# Nanobody variants against a YCII-related domain-containing protein

The target is a YCII-related domain-containing protein from Sphingomonadales, possibly a single domain of it: MLIISLTYVAPVEGVDALLDEHVRWLKRGHEAGHFIAWGRKVPRTGGVIFAHGDRAAVEALASTDPFVANGVAEVEVIEFVPTFAAEGLERLTQ

The starting binder is a nanobody (VHH): EVQLVESGGGLVQPGGSLRLSCAASGRTSNTVRMAWYRQAPGKGRELVAGIVVNGIINYADSVKGRFTISRDNAKNTLYLQMNSLRPEDTAVYYCAASVAVPGDSGSRVRITIGYWGQGTLVTVSS

Predicted complex (target, then binder):
Amino acid sequence: MLIISLTYVAPVEGVDALLDEHVRWLKRGHEAGHFIAWGRKVPRTGGVIFAHGDRAAVEALASTDPFVANGVAEVEVIEFVPTFAAEGLERLTQ
Amino acid sequence: EVQLVESGGGLVQPGGSLRLSCAASGRTSNTVRMAWYRQAPGKGRELVAGIVVNGIINYADSVKGRFTISRDNAKNTLYLQMNSLRPEDTAVYYCAASVAVPGDSGSRVRITIGYWGQGTLVTVSS
Repeated sequence: MLIISLTYVAPVEGVDALLDEHVRWLKRGHEAGHFIAWGRKVPRTGGVIFAHGDRAAVEALASTDPFVANGVAEVEVIEFVPTFAAEGLERLTQ
Repeated sequence: EVQLVESGGGLVQPGGSLRLSCAASGRTSNTVRMAWYRQAPGKGRELVAGIVVNGIINYADSVKGRFTISRDNAKNTLYLQMNSLRPEDTAVYYCAASVAVPGDSGSRVRITIGYWGQGTLVTVSS
């Protein structure tokens, strides 16, 4: 199980200019079976994506995010082993 | 450390072709993606095309069908074949390498555009 953590390094206006491309990228990653949940950080300083897949494949995919590729966000990839998931979220422990 | 050196820029007429090269040297083992960027005068730097180490390729919509990115792993060289050039393709073209850098515990990896070339100028003009 992996977490993709995005942190904005440009003004929000520059991030918003790429937002449509970023959302399309998210949807493609979901359709490919990698991205299972995502959202914005509070306060709005970045985003978080929950992902399945091989660590190297998810790292490579993260490098293609329009935010990252255009230099408006930095990204960290965190791998963890889920030891518990609430009812209805059993897929997280696979 | 990685060093990137671009070549192949120049002056070309609209409809013409150029091939850009980017020679990579140094420690490339943590590279996850290489890409071409461009910066027109007075504008921000924009992605043109990228190639992930596992072979996935992406193009900006404005160049799709006209430009082809490729990589020669034996020569450690990235290419950009530019066909059907237009005046709006005029820019400084940069080669860049994205790298995966281990964090403090090894459970965290930062991915950043860690290395840039010096740029090569492409001018499309009559």

The site combines helical target residues between R55 and N70 with a strand running from V75 to E79. It mixes small and hydrophobic side chains with charged ones, mostly glutamates. Numbering is sequential along each chain and follows no antibody scheme.

All structures and binding effects here are computed predictions, not measurements. Each design is made from, and compared with, the best so far, called the incumbent. The first incumbent is the starting nanobody, which cannot be placed reliably on the target.

## 1. I111Y

The CDR3 swap I111Y is expected to reduce affinity. A branched aliphatic side chain becomes a larger aromatic one, but neither version docks reliably, so contacts cannot explain the loss.

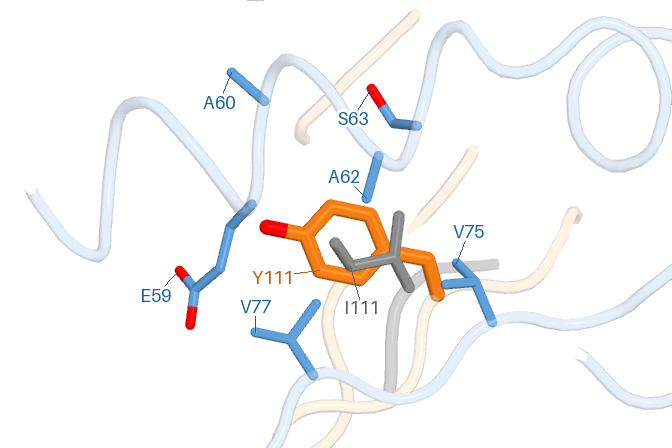
I111Y with target residues including E59, S63 and V75, showing the old side chain in gray, the new in orange and the target's residues in blue. Only one of the repeated predictions is pictured each time, with dashes for its possible hydrogen bonds; some don't hold up in repeat predictions, and the text doesn't count them.

## 2. R108E and I113N

Together, R108E and I113N lower predicted affinity. They reverse a charge and replace a hydrophobic side chain with an amide, both in CDR3. The binding geometry is uncertain, and their effects cannot be separated.

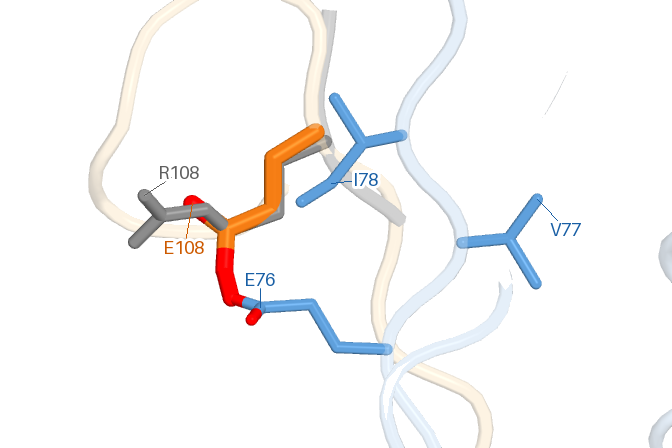
R108E with target E76, V77 and I78.

## 3. R33G

Affinity is expected to fall with R33G in CDR1. Glycine removes a long, positive side chain and loosens the backbone. Either could matter, but there is no dependable pose to distinguish them.

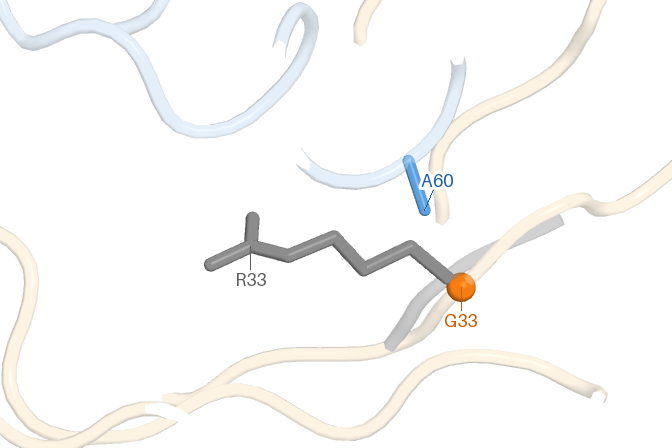
R33G with target A60, the old binder laid onto the new pose.

## 4. S107F and I111N

Pairing S107F with I111N is expected to reduce affinity. CDR3 gains an aromatic ring at one position and loses hydrophobic character at the other. Contacts remain unresolved, and neither swap can be blamed alone.

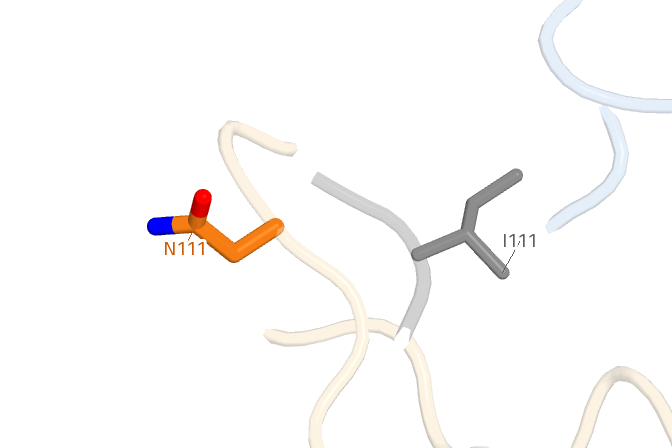
I111N with the old binder laid onto the new pose and no target residue close enough to draw.

## 5. I111V

I111V weakens predicted binding. Valine keeps the branching at this CDR3 position but is one carbon smaller. Since tyrosine also fares worse, isoleucine's particular size and shape may matter, although no reliable contacts confirm this.

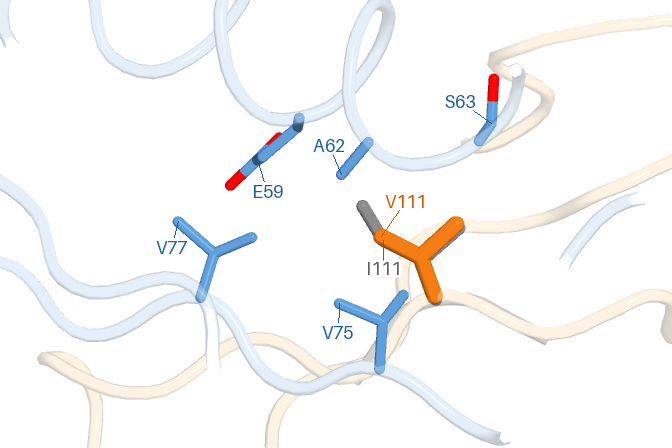
I111V with target E59, A62, S63, V75 and V77.

## 6. R33K

The CDR1 swap R33K is expected to reduce affinity. Placement is still uncertain, but the losses with both lysine and glycine suggest that arginine offers more than charge, perhaps its reach or its flat guanidinium group.

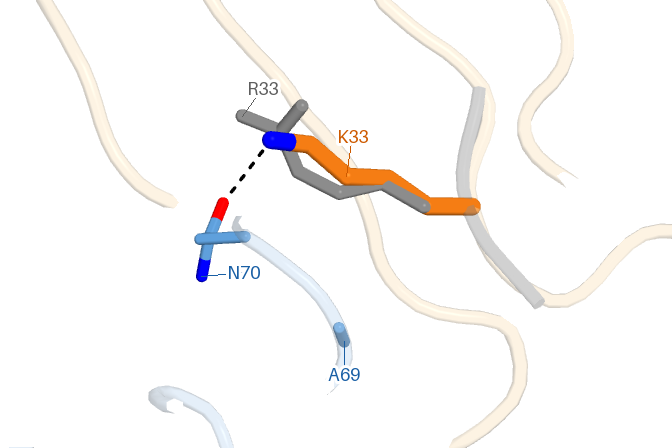
R33K with target A69 and N70, the old binder overlaid on the new pose.

## 7. S107V

With S107V, predicted affinity drops. A small hydroxyl-bearing residue in CDR3 becomes branched and nonpolar. The modelled complexes are too uncertain to show why this costs anything.

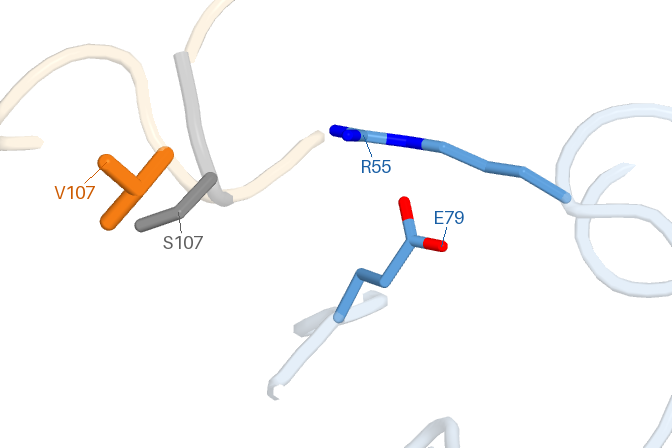
S107V with target R55 and E79.

## 8. N54K and I111F

N54K in CDR2 and I111F in CDR3 are jointly expected to reduce affinity. The aromatic ring recalls design 1, but the added positive charge could equally be responsible, and no trustworthy pose settles the matter.

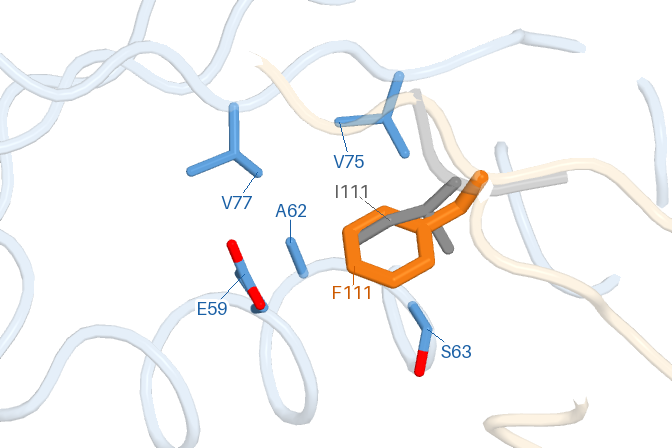
I111F with target E59, A62, S63, V75 and V77.

## 9. V109R

V109R in CDR3 is expected to leave affinity about the same. Unlike the incumbent, this design has a defined pose. Binder R109 lies against target R55 and E59, forms a salt bridge with E59 and shares a backbone hydrogen bond with target V77. Repulsion from the nearby positive R55 may offset the salt bridge. The swap is not kept.

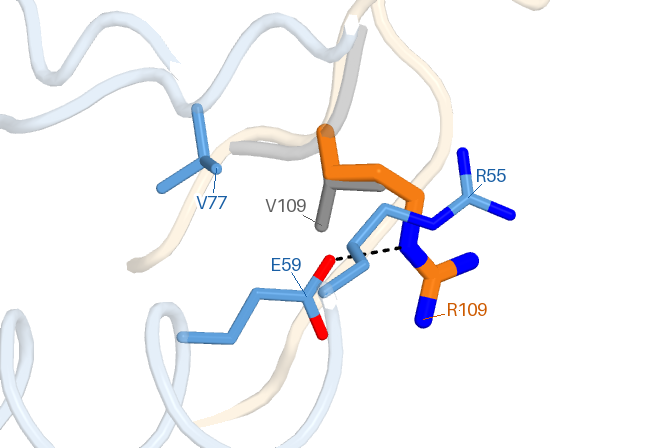
V109R with target R55, E59 and V77.

## 10. R33S and R110K

Predicted affinity declines when R33S and R110K are combined. CDR1 loses a positive charge, while CDR3 keeps one on a shorter side chain. The result fits the other swaps of binder R33, but it isolates neither change and yields no reliable contacts.

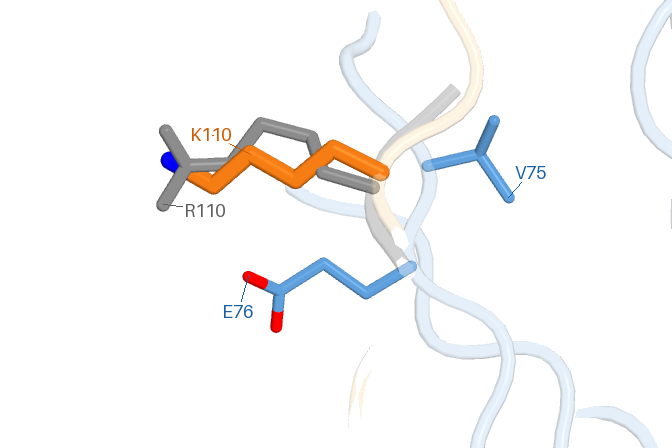
R110K with target V75 and E76.

## 11. V109Q

V109Q is expected to reduce affinity. Glutamine makes this CDR3 position polar without the charge that lets arginine form a salt bridge. It may therefore give up valine's hydrophobic character for little return, though its pose is unresolved.

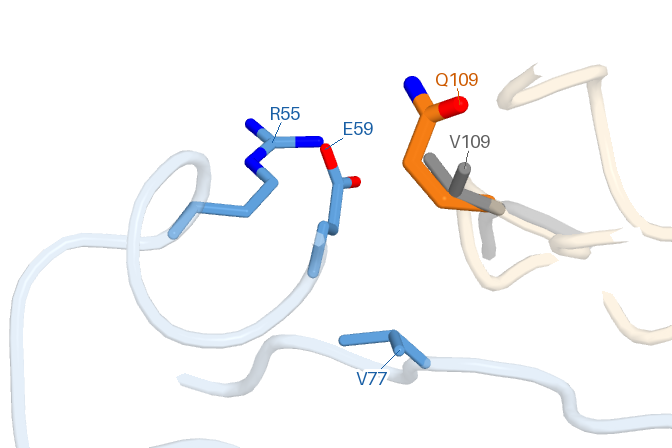
V109Q with target R55, E59 and V77.

## 12. V32H and N54A

The design carrying V32H and N54A is predicted to bind more weakly. CDR1 gains an imidazole ring and CDR2 loses an amide. Without a credible placement, the cause stays open.

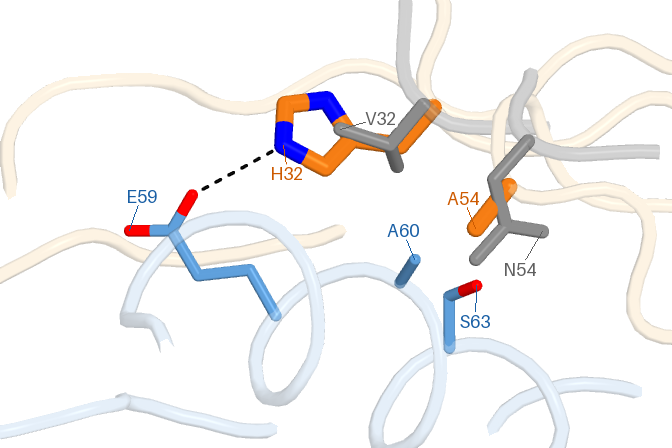
V32H and N54A with target E59, A60 and S63.

## 13. V109F

For V109F in CDR3, the expectation is reduced affinity. Phenylalanine is hydrophobic like valine but much bulkier, so hydrophobicity alone seems insufficient here. No dependable contacts test that inference, and the starting nanobody remains the incumbent.

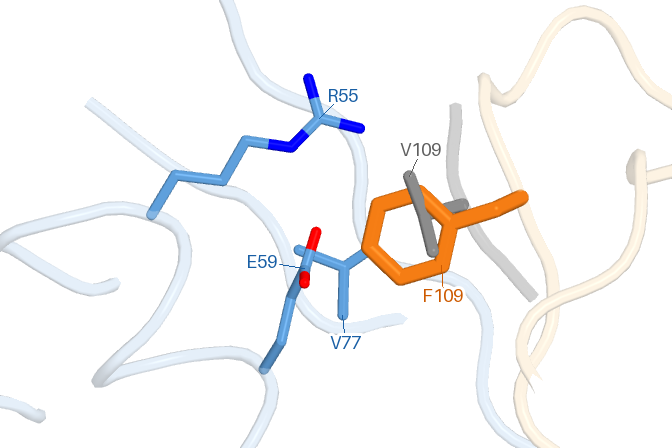
V109F with target R55, E59 and V77.

## 14. G103L

G103L in CDR3 is expected to enhance affinity greatly. The nanobody now takes a defined pose, yet its L103 only grazes target E76, too little contact to explain so large a gain. Replacing a flexible glycine may instead restrict the loop to shapes that suit the site. This design becomes the incumbent.

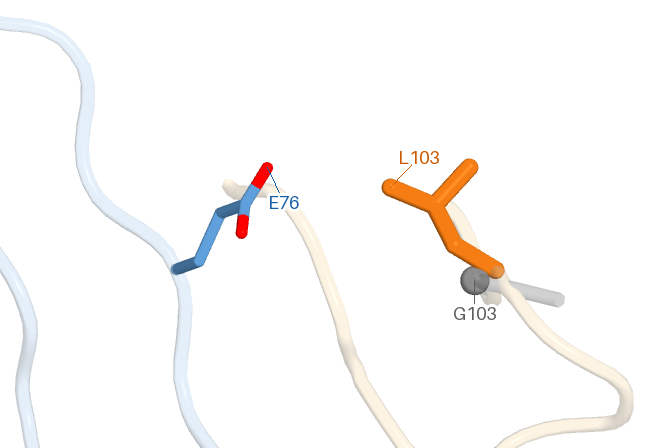
G103L with target E76.

## 15. I57T and A100K

Adding I57T and A100K is expected to enhance affinity. In CDR3, A100 only brushes target E59, whereas the long, positive K100 forms a salt bridge with it. Meanwhile, binder V109 loses its packing against E59. Position 57 in CDR2 makes no persistent target contact as either isoleucine or threonine.

The salt bridge is a plausible source of the gain, but neither swap is tested alone. Both are carried forward with G103L.

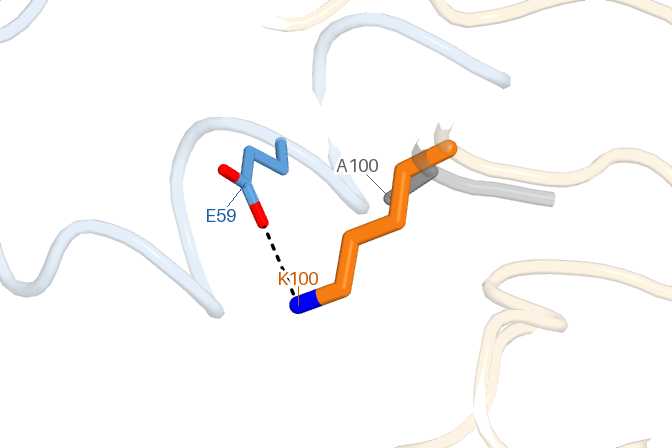
A100K with target E59.

## 16. V52T

Predicted affinity rises with V52T in CDR2. Threonine has nearly valine's shape, with a hydroxyl replacing one methyl, and both rest against target A60 on the helix. Elsewhere, binder S107 gains a backbone hydrogen bond with the backbone of target E79. The benefit may thus be indirect, through better seating of CDR3 along the strand. The swap joins the incumbent.

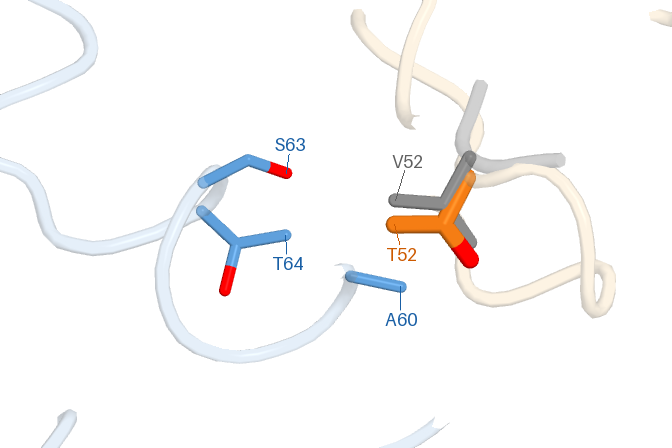
V52T with target A60, S63 and T64.

## 17. N54W and R108Y

Combining N54W with R108Y is expected to reduce affinity sharply. In CDR2, N54 has only glancing contact with target A57 and A60, while the bulky W54 presses against target D54, A56 and A57. In CDR3, Y108 retains arginine's packing against target E76 and I78 but loses the salt bridge to E76.

The missing charge pair may be costly, or tryptophan may disturb the fit, and this design cannot separate the two. Neither swap is kept.

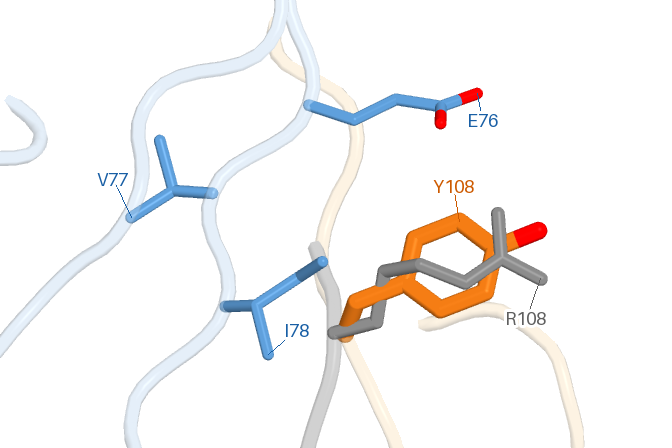
R108Y with target E76, V77 and I78.

## The resulting nanobody

Design 16 is the best overall. It carries V52T, I57T, A100K and G103L, has a confidently modelled interface and is expected to bind far better than the start.

Its sequence is: EVQLVESGGGLVQPGGSLRLSCAASGRTSNTVRMAWYRQAPGKGRELVAGITVNGITNYADSVKGRFTISRDNAKNTLYLQMNSLRPEDTAVYYCAASVKVPLDSGSRVRITIGYWGQGTLVTVSS

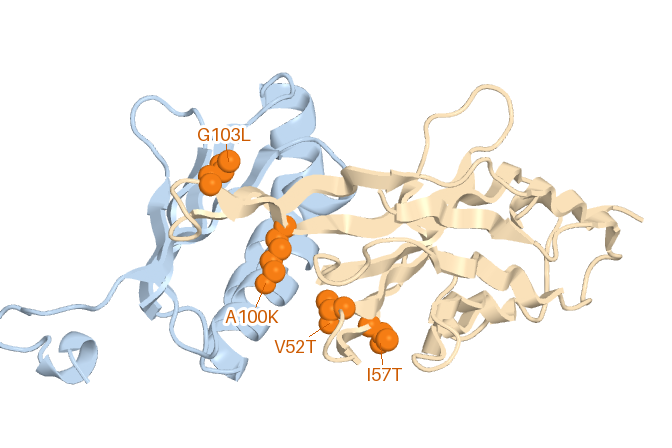
The final complex, with the target pale blue, the binder pale orange and side chains that differ from the start as orange spheres.

## What this target wants from a binder

The predictions favor a CDR3 that runs along the target strand, with binder S107, V109 and I111 making backbone hydrogen bonds to target E79, V77 and V75, respectively. The backbone of binder G106 also bonds to target R55. Leucine is strongly preferred to glycine at binder position 103, possibly because it shapes this loop.

Long, positive side chains suit the target's glutamates in the model: binder K100 pairs with E59, and R108 and R110 with E76. Branched aliphatic residues supply packing. In the final complex, binder V109 again meets target E59 as well as V77, and binder I111 sits against target E59, S63 and V75.

Outside CDR3, the predictions favor arginine at binder position 33, against target S63 and T64, and threonine at 52, against target A60. The nanobody's framework Y37 adds a hydrogen bond to the backbone of target A69, though no design varies it.

Single swaps argue against glycine or lysine at binder position 33, valine at 107, glutamine or phenylalanine at 109, and valine or tyrosine at 111. Replacing binder R108 or R110 also looks unfavorable, but that evidence comes only from paired swaps. Added aromatic bulk deserves caution, since every design that introduces a ring is expected to reduce affinity.